Mutations in an antibody Fv against EF-hand domain-containing family member C2

The target is the DM10 domain of EF-hand domain-containing family member C2 from Danio rerio.

Target sequence: VSNVLRFVGKMLTDSPVDKERVFIICFYLTDDTIAVFEPPQRNSGVIGGKFLERGRVKKPGQELFKSEMSEYFTAQDLYVGAHLLLNSQPFQLVDADDFTFSYMEQHA

Starting Fv, with heavy chain (HC) and light chain (LC) each numbered sequentially: VH: QVQLVQSGAEVKKPGASVKVSCKASGYTFTKYYIHWVRQAPGQGLEWMGYIDPEDGETKYNEKFKGKATMTSDTSASTAYMELSSLRSDDTAVYYCARSFIPGTYSMAYWGQGTTVTVSS VL: DIVMTQSPSTLSASVGDRVTITCKASQSINEWYAWYQQKPGKAPKLLISDQGELMSGVPSRFSGSGSGTEFTLTISSLQPDDFATYFCQQNDDDPLTFGQGTKLEIK

The predicted pose of the binder on its target:
């Protein structure tokens, strides 16, 4: 059974062009990895593609405070409204698929 | 639970029209396009177009312009497709469908289908 | 319109077999494709979405691959529940178009 959390992400940016871009953030529950892709946008000529190759993603600032907390993102760190640094760009998660909403409700 | 529930089967004579409904529940209706897809008996799938319930904007497959009219009623969370001037080759099952996440076009949720039969 | 051509039209196989269904697009659609399963009297079920993403609840024996003009759906070890008709779809450009279908039958 596939267990992937999927969110809609928007760049936190002042760029008018980048503000219109839309990203899908995939969190793979099997190994706590993240991949990001950008779907094509028919109205804007955005071709889309892979934005971040699948891998584990470190939380910002974790190098200074090595404690009992994981230095990598886990499922509990991801929710609608969360801010992430992905491929050196800040993002906000603004929506999710229905499986993800159900998962978050059950694991709140 | 996301559900798309369509109106029941219709039998029509050539020249008539039919309006198929698709009632959505379990999600925010205006966040997703509603796509319409037809399947003639024993045939494959044909995309007919979509409607954006937020503003009523539609996109039609050119093949179905003038045949199909797509509308929605946001207060009822319901999309509609009207087929006009029915002919026997309009006999098919008509599906409404929704994508799995906003901004994508892969259809994860489907209505049960509405069989429209046109016979003289 | 982008034409999606599936092969084979009919595939006979046994439980446990590895099967591959191919879809060719008349122009590049990059990685923007989908695969659906349909059983008689039922609506299509989405299996694989853009870039080969496996949908939640779909068994891991299903996989999709390909880029550009040629895409495959692979079932690594066929199960009784997998006998159905399969359709590919391109999501790159309007109108959205489907392949003609591949009927997977028990041998």
């Amino acid at each position: 059974v596939s267990n992937v959390l999927r969110f809609v992400g928007k760049m936190l940016t002042d760029s008018p062009v980048d503000k219109e871009r839309v990203f899908i953030i995939c969190f793979y529950l099997t190994d706590d990895t993240i991949a990001v892709f950008e779907p094509p946008q028919r109205n804007s000529g955005v071709i889309g593609g892979k934005f971040l190759e699948r891998g584990r993603v470190k939380k910002p600032g974790q190098e200074l405070f090595k404690s009992e907390m994981s230095e990598y993102f886990t499922a509990q760190d991801l929710y609608v409204g969360a801010h992430l640094l992905l491929n050196s760009q800040p993002f906000q998660l603004v929506d999710a698929d229905d499986f993800t909403f159900s998962y978050m409700e059950q694991h709140a | 639970q996301v559900q798309l529930v369509q109106s029941g089967a219709e039998v029509k004579k050539p020249g008539a029209s039919v309006k198929v409904s698709c009632k959505a529940s379990g999600y925010t209706f205006t966040k997703y396009y509603i796509h319409w897809v037809r399947q003639a008996p024993g045939q494959g799938l044909e995309w007919m177009g979509y409607i954006d319930p937020e503003d009523g904007e539609t996109k039609y497959n050119e093949k179905f312009k003038g045949k199909a009219t797509m509308t929605s009623d946001t207060s009822a969370s319901t999309a509609y497709m009207e087929l006009s001037s029915l002919r026997s080759d309009d006999t098919a099952v008509y599906y409404c469908a929704r994508s799995f996440i906003p901004g994508t076009y892969s259809m994860a949720y489907w209505g049960q289908g509405t069989t429209v039969t046109v016979s003289s | 319109d982008i034409v999606m051509t599936q092969s084979p039209s009919t595939l006979s196989a046994s439980v446990g077999d590895r099967v591959t269904i191919t879809c060719k697009a008349s122009q590049s659609i990059n990685e923007w494709y989908a695969w659906y399963q349909q059983k008689p009297g039922k609506a299509p079920k989405l299996l694989i979405s853009d870039q080969g993403e496996l949908m939640s609840g779909v068994p891991s024996r299903f996989s999709g691959s390909g880029s550009g003009t040629e895409f495959t759906l692979t079932i690594s070890s066929l199960q009784p529940d997998d006998f159905a008709t399969y359709f590919c779809q391109q999501n790159d450009d309007d109108p959205l178009t489907f392949g003609q279908g591949t009927k997977l039958e028990i041998k």

Every structure and outcome here is predicted, and none comes from measurement.

Trial 1. Is the variant with HC I101L, HC Y105D and LC M55Q worth pursuing for binding? Prediction: No, it binds far worse than the starting design. In CDR-H3, HC I101 nestles against target R6, F7, V8, I24, A96 and D97, whereas leucine reaches only V8, I24 and D97. HC D105 gains a salt bridge to target R42, but HC R98 loses one to target D98. LC position 55 stays peripheral. A poorer fit at HC 101 is a plausible cause, though the mutations are not tested apart.

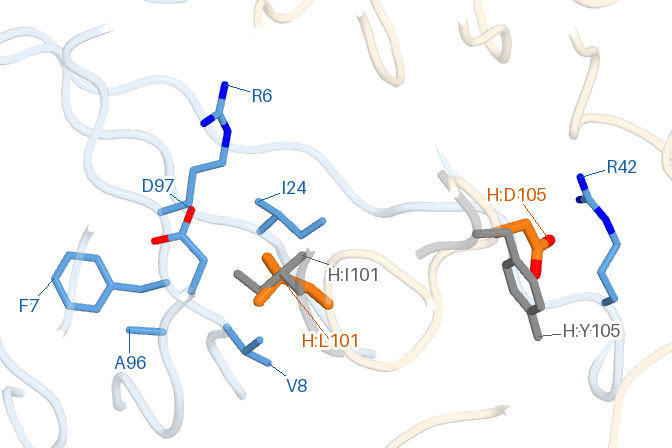
HC I101L and Y105D near target R6, F7, V8, I24, R42, A96 and D97, with old side chains gray, new ones orange and target residues blue. Only one of the repeated predictions is pictured each time, with dashes for its possible hydrogen bonds; a bond that most other predictions lack is treated as absent in the text.

Trial 2. Which word fits the HC I101W variant's binding: stronger or weaker? Prediction: Weaker, by a large margin. With this mutation alone, the Fv can no longer be placed reliably on the target. Tryptophan is hydrophobic too, but its broad ring is probably too bulky for the space isoleucine fills.

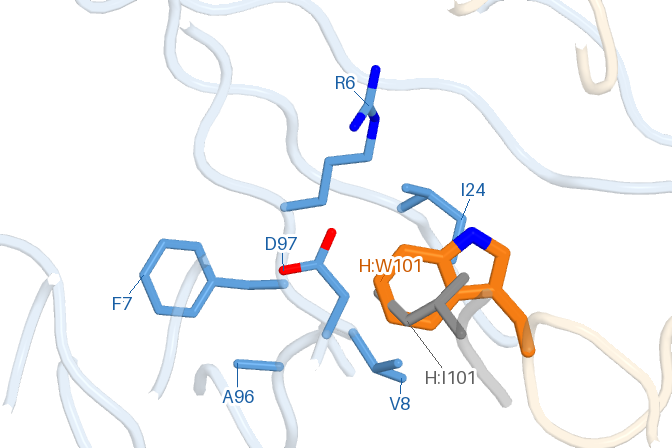
HC I101W with target R6, F7, V8, I24, A96 and D97.

Trial 3. How does binding shift, if at all, with HC I101K, HC P102M and LC L54Q? Prediction: It shifts sharply downward. Beforehand, HC P102 skims the target and the LC L54 backbone hydrogen-bonds to target R6; afterward, the complex is too uncertain to assign contacts. Putting a charge in the largely nonpolar site of HC I101 may be costly, although the other mutations could contribute.

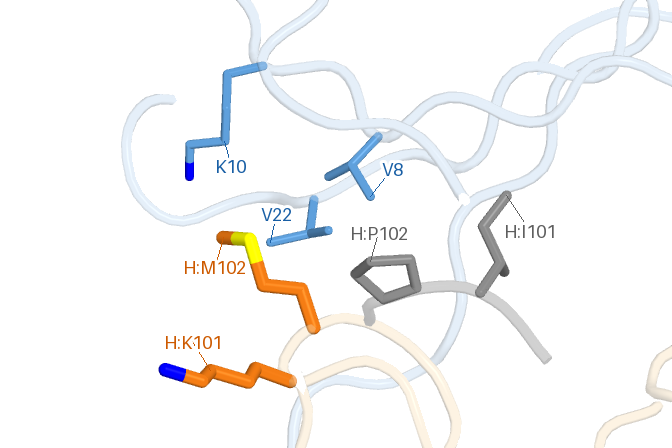
HC I101K and P102M near target V8, K10 and V22, with the old binder laid onto the new pose.

Trial 4. Is the variant with HC I101L and LC N91S worth pursuing for binding? Prediction: No, it binds worse. In CDR-L3, serine preserves the backbone hydrogen bond to target R42. Leucine again loses target R6 and F7, and the salt bridge from HC R98 to target D98 again disappears. Since leucine and isoleucine are the same size, this suggests that the site is sensitive to where the side chain branches.

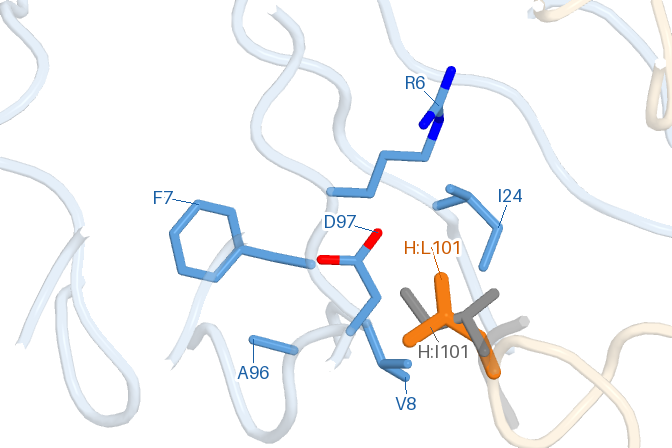
HC I101L with target R6, F7, V8, I24, A96 and D97.

Trial 5. Is binding stronger or weaker with HC F100V, HC Y105Q and LC D93E? Prediction: Weaker. The rings of HC F100 and Y105 lie against target R6 and R42 respectively, and their replacements hardly reach those arginines. LC 93 remains marginal. Aromatic faces pair well with arginine, so losing a ring may matter, but neither loss is isolated here.

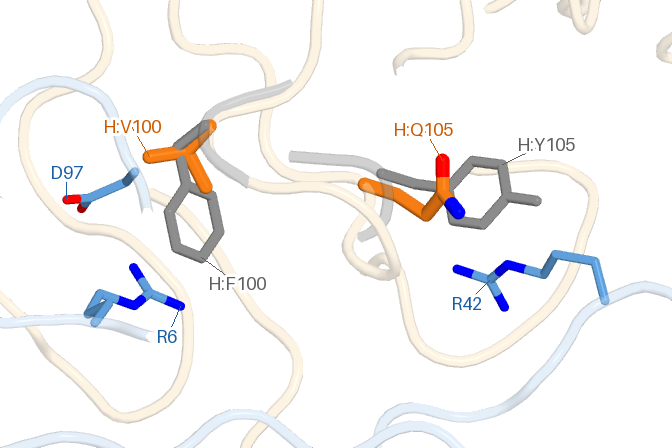
HC F100V and Y105Q with target R6, R42 and D97.

Trial 6. Can you tell me how binding shifts, if at all, with HC I101N and LC Q51H? Prediction: It shifts far downward. The original residues rest on the patch around target V8 and on target F37 respectively, while the variant has no dependable binding arrangement. Asparagine's polar amide is probably a poor substitute for isoleucine's hydrocarbon, and the histidine's role is unknown.

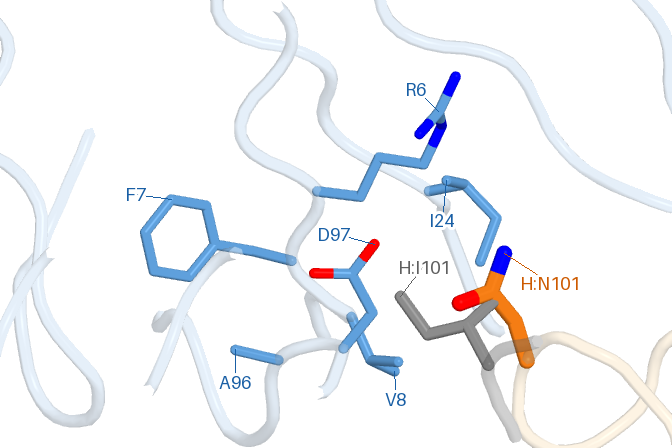
HC I101N with target R6, F7, V8, I24, A96 and D97.

Trial 7. Is the variant with HC I101V and HC P102F worth pursuing for binding? Prediction: No, it binds far worse. Its position on the target is uncertain, so contacts cannot explain the result. Valine may underfill the isoleucine site, or phenylalanine may disturb the loop where proline only brushes target V8, I24 and D95.

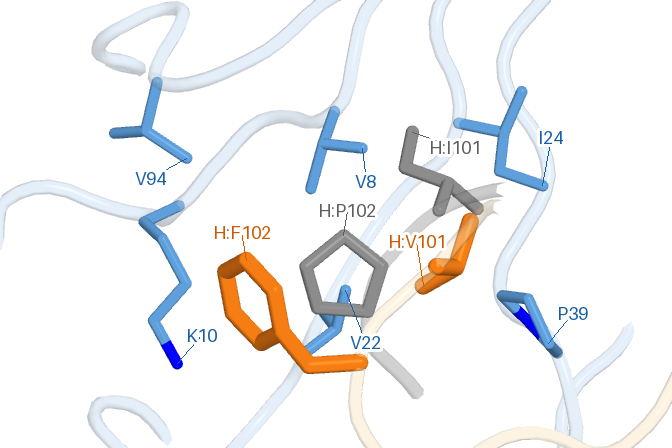
HC I101V and P102F near target V8, K10, V22, I24, P39 and V94, with the old binder laid onto the new pose.

Trial 8. Which describes binding with HC Y33D and HC G103F: stronger or weaker? Prediction: Stronger, and both mutations enter the running best. HC G103 only grazes target P39, but phenylalanine covers target V8 and V22, and its backbone hydrogen-bonds to target Q41. HC 33, in CDR-H1, has no lasting contact either way. Burying the valines is the likelier explanation, though an indirect effect of the aspartate remains possible.

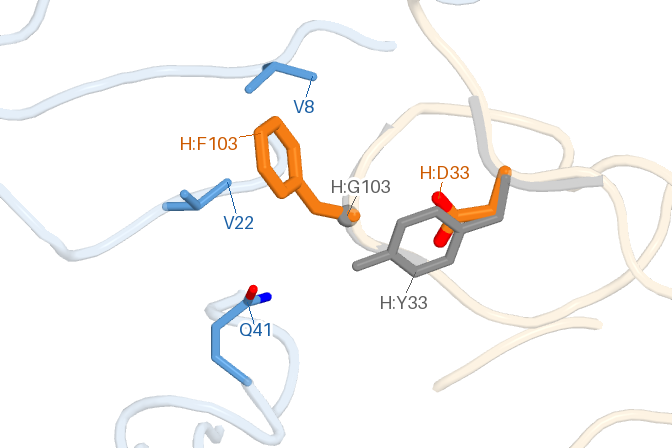
HC G103F and Y33D with target V8, V22 and Q41.

Trial 9. How does binding shift, if at all, with LC L54N? Prediction: It shifts downward. This CDR-L2 leucine leans on target S2 and makes a backbone hydrogen bond to target R6; asparagine keeps neither interaction. Nearby, LC E53 loses its salt bridge to target R6 and LC D50 loses contact with target F37, suggesting that leucine helps seat the whole loop.

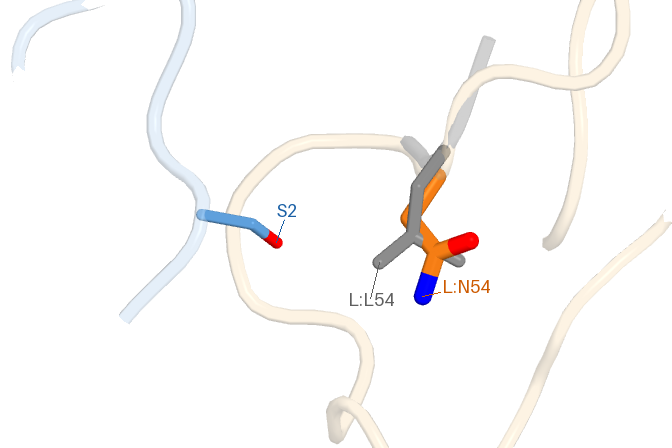
LC L54N beside target S2.

Trial 10. Is the HC Y109K variant worth pursuing for binding? Prediction: Yes, it binds better and becomes the running best. At the end of CDR-H3, tyrosine's hydrogen bond to target D98 gives way to a lysine lying against that same helix residue. LC S56 also gains a hydrogen bond to the backbone of target V4. A positive charge beside the acidic target stretch of D95, D97 and D98 plausibly helps.

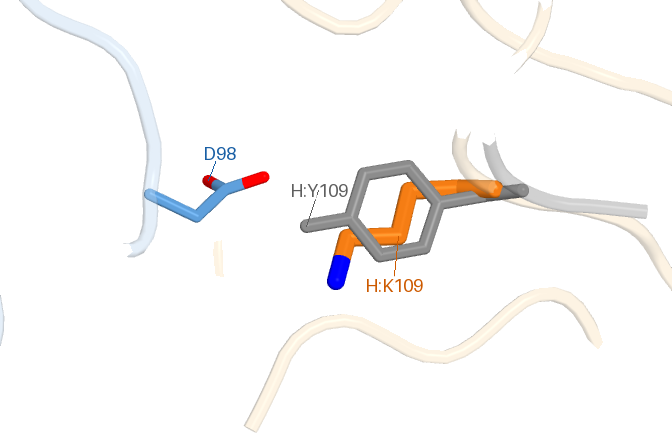
HC Y109K beside target D98.

Trial 11. Is binding stronger or weaker with HC P102L, HC F103Q and HC K109Y? Prediction: Much weaker. In the running best, HC P102 and F103 both press on target V8; their replacements give that up, though glutamine still meets target V22. HC T104 loses target I24 and P39, while the restored tyrosine hydrogen-bonds to target D98. New polar contacts with target R42 apparently cannot offset the looser hydrophobic cover and the missing lysine.

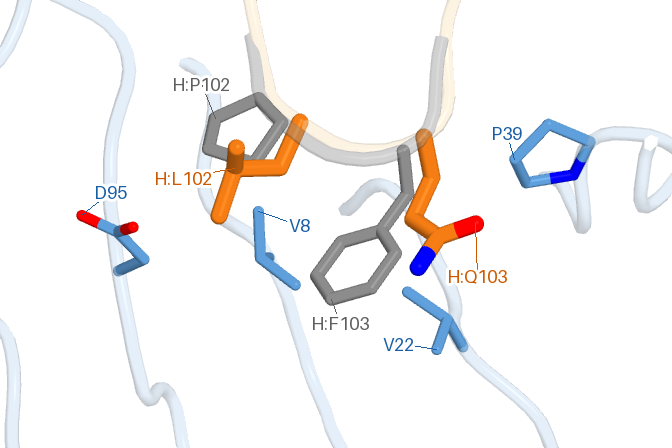
HC F103Q and P102L with target V8, V22, P39 and D95.

Trial 12. Can you tell me how binding shifts, if at all, with LC W32E and LC D94Q? Prediction: It shifts downward. In CDR-L1, LC W32 spreads across target F37, P39, P40, G48 and G49, of which glutamate retains only P40. LC Q94 still touches target R42 but cannot form the salt bridge. A surface rich in proline and glycine likely suits a flat ring better than a carboxylate, although both mutations may share the cost.

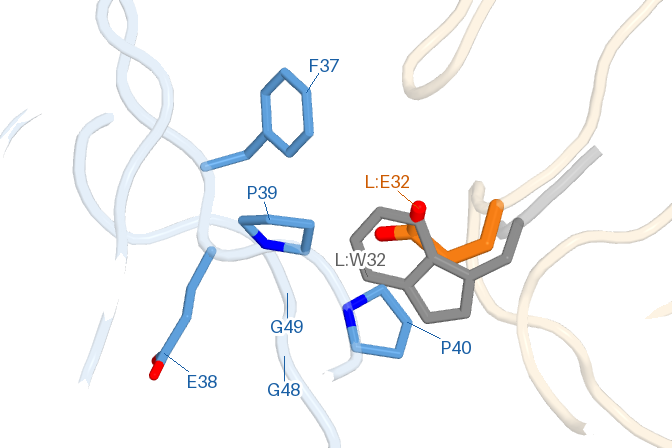
LC W32E with target F37, E38, P39, P40, G48 and G49.

Trial 13. Is the variant with HC P102T, HC Y105Q and HC K109Y worth pursuing? Prediction: Not for binding; it is about unchanged, and the running best stays. Threonine eases off target V8, glutamine takes over tyrosine's contact with target R42, and HC Y109 scarcely meets target D98. LC W32 and V58 gain hydrogen bonds while LC S56 and N91 lose them, so gains and losses may cancel.

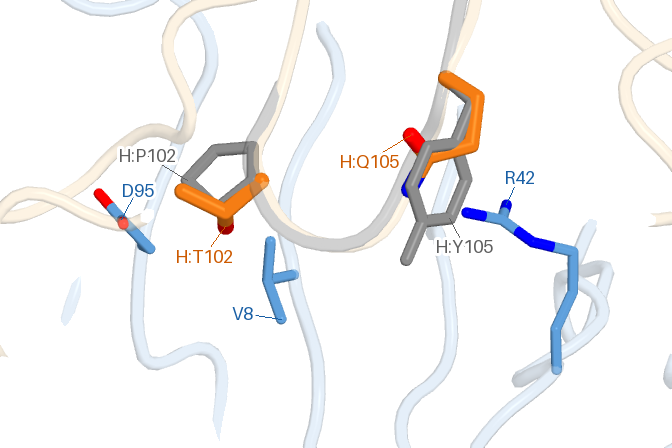
HC P102T and Y105Q with target V8, R42 and D95.

Trial 14. Which word fits binding with HC F100W, HC P102T and HC Y105Q: stronger or weaker? Prediction: Stronger, and all three join the running best. Tryptophan keeps a ring against target R6, threonine trades proline's contact with target V8 for a hydrogen bond to target D95, and glutamine only skims target R42. LC W32 and Q51 gain hydrogen bonds to the target's I47 backbone and K50 respectively. This variant differs from trial 13 only in having HC W100 and K109, so the larger ring, the retained charge or both probably account for the difference.

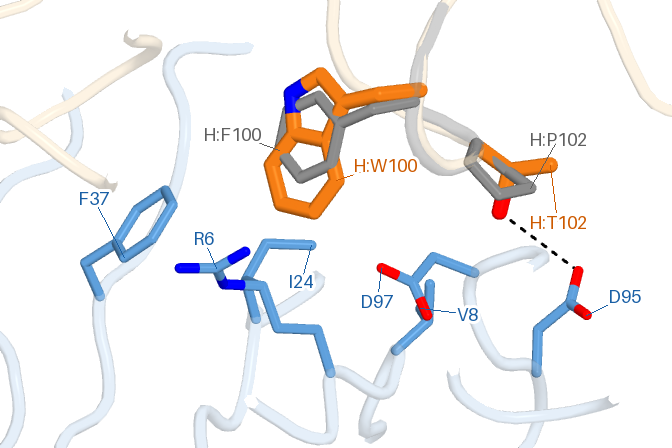
HC F100W and P102T with target R6, V8, I24, F37, D95 and D97.

Trial 15. How does binding shift, if at all, with LC E53W, LC M55A and LC D92M? Prediction: It shifts steeply downward. LC E53 forms a salt bridge with target R6, hydrogen-bonds to target Y28 and touches target C26; tryptophan merely rests on R6. HC I101 also loses its contact with that arginine. LC 55 and 92 contribute little direct contact before or after, making the broken polar network the leading suspect.

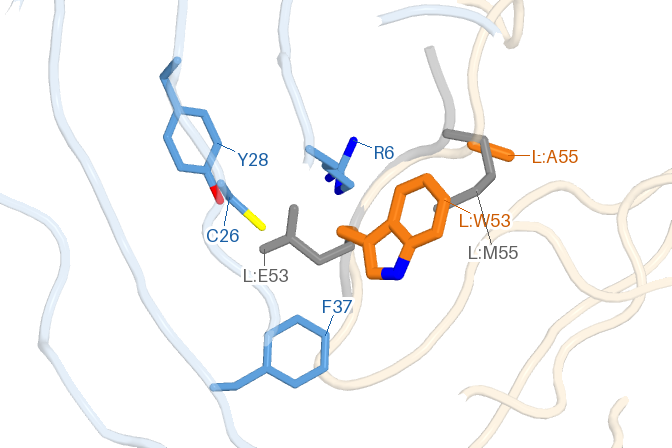
LC E53W and M55A with target R6, C26, Y28 and F37.

Trial 16. Is the LC E53Q variant worth pursuing? Prediction: Not for binding; it is essentially unchanged, so glutamate stays. Glutamine gives up the salt bridge but hydrogen-bonds to both target R6 and Y28, and also touches target F37. This position therefore seems to depend more on a well-sized hydrogen-bonding group than on negative charge.

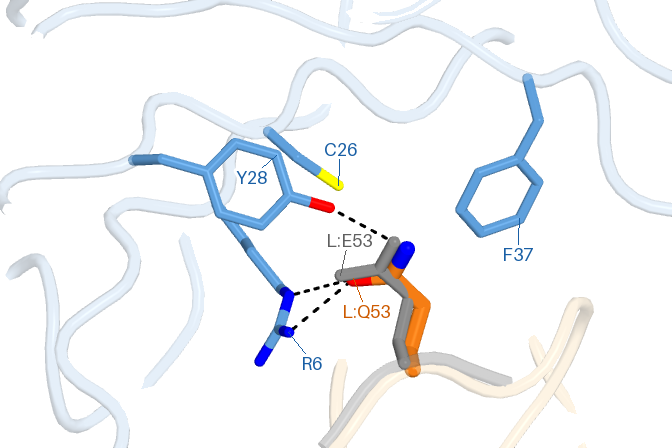
LC E53Q with target R6, C26, Y28 and F37.

Trial 17. Is binding stronger or weaker with HC W100Y, HC F103G and LC D93E? Prediction: Slightly weaker. Tyrosine engages target R6 less than tryptophan does, and glycine surrenders phenylalanine's hold on target V8, V22 and Q41. LC 93 stays at the fringe of target R42. The direction fits a benefit from large rings in CDR-H3, but the contacts do not explain why the penalty is so small.

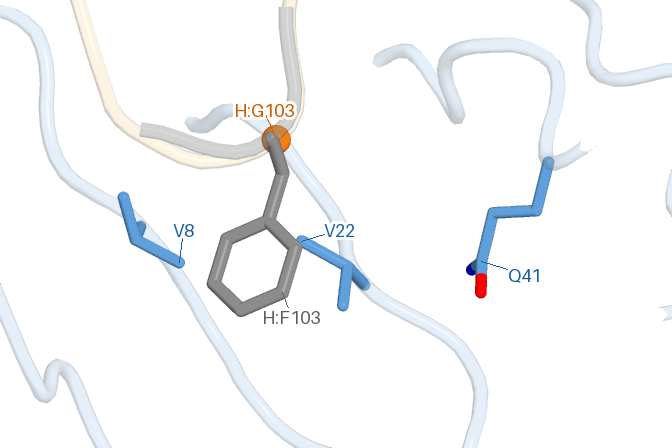
HC F103G with target V8, V22 and Q41.

Trial 18. Can you tell me how binding shifts, if at all, with LC S56F? Prediction: It doesn't shift appreciably, and serine is kept. Both residues sit against target F99, but phenylalanine lacks serine's hydrogen bond to the backbone of target V4. Contact between the rings, or a new backbone hydrogen bond from LC L54 to target S2, may compensate.

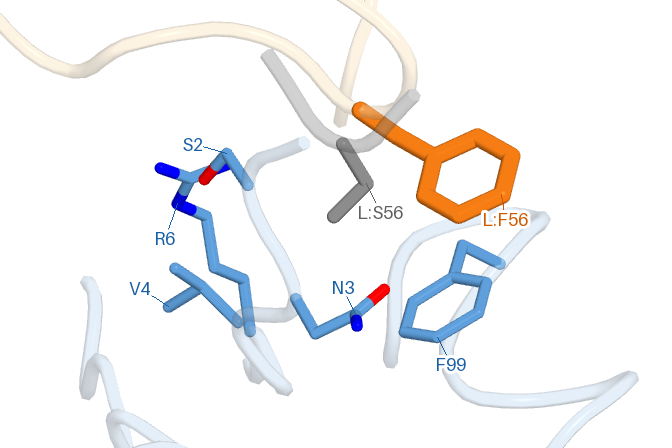
LC S56F with target S2, N3, V4, R6 and F99.

Trial 19. Is the LC D94W variant worth pursuing? Prediction: Not for binding; it is about the same, and aspartate stays. Tryptophan loses the salt bridge to target R42 and finds no stable partner. Nearby LC D92 pairs with that arginine instead, suggesting that the acidic residues of CDR-L3 can stand in for one another.

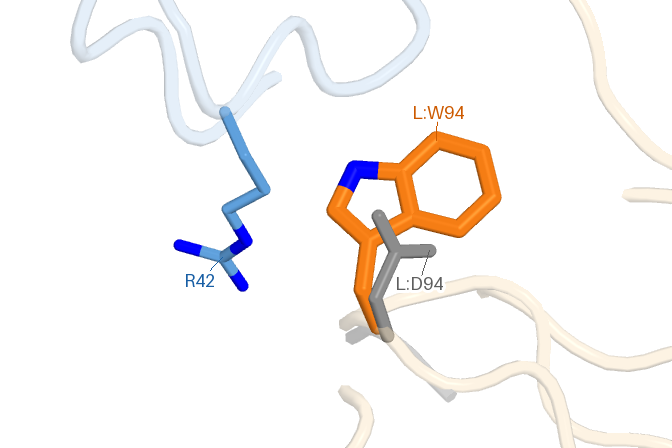
LC D94W beside target R42.

The best design overall comes from trial 14 and is predicted to bind far better than the start, with a confidently modelled interface. It carries HC Y33D, F100W, P102T, G103F, Y105Q and Y109K, and its LC is unchanged.

Final sequence: VH: QVQLVQSGAEVKKPGASVKVSCKASGYTFTKYDIHWVRQAPGQGLEWMGYIDPEDGETKYNEKFKGKATMTSDTSASTAYMELSSLRSDDTAVYYCARSWITFTQSMAKWGQGTTVTVSS VL: DIVMTQSPSTLSASVGDRVTITCKASQSINEWYAWYQQKPGKAPKLLISDQGELMSGVPSRFSGSGSGTEFTLTISSLQPDDFATYFCQQNDDDPLTFGQGTKLEIK

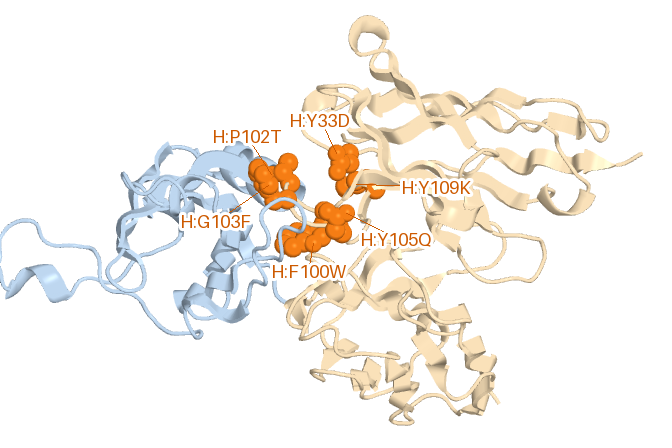
The whole final complex, with the target pale blue, the binder pale orange and side chains that differ from the start as orange spheres.

What does this target want from a binder? Above all, the predictions favor a CDR-H3 that fits closely over the strands bearing target R6, V8, V22 and I24, with isoleucine at HC 101. Every variant replacing it fares worse, though only tryptophan is tested alone. Around it, the favored combination has a large aromatic at HC 100 against target R6, a small hydroxyl-bearing residue at HC 102 for target D95, and phenylalanine at HC 103 over the valines; each arrives with other mutations, so its individual worth is inferred. Positive side chains suit the acidic edge, where the final model pairs HC K31 with target D95, and HC R98 and K109 with target D98.

On the LC, the predictions favor tryptophan at 32 across target F37 and the adjoining loop, leucine at 54, and glutamate or glutamine at 53 to hydrogen-bond with target R6 and Y28. There is more freedom at LC 56, and at LC 94, where a neighboring aspartate can take over target R42. The changes to avoid for predicted binding are reshaping HC 101 or making it polar, and putting asparagine at LC 54. Larger hydrophobic residues at HC 102, valine at HC 100, glutamate at LC 32 and tryptophan at LC 53 also call for caution, since they appear only in combinations predicted to bind more weakly.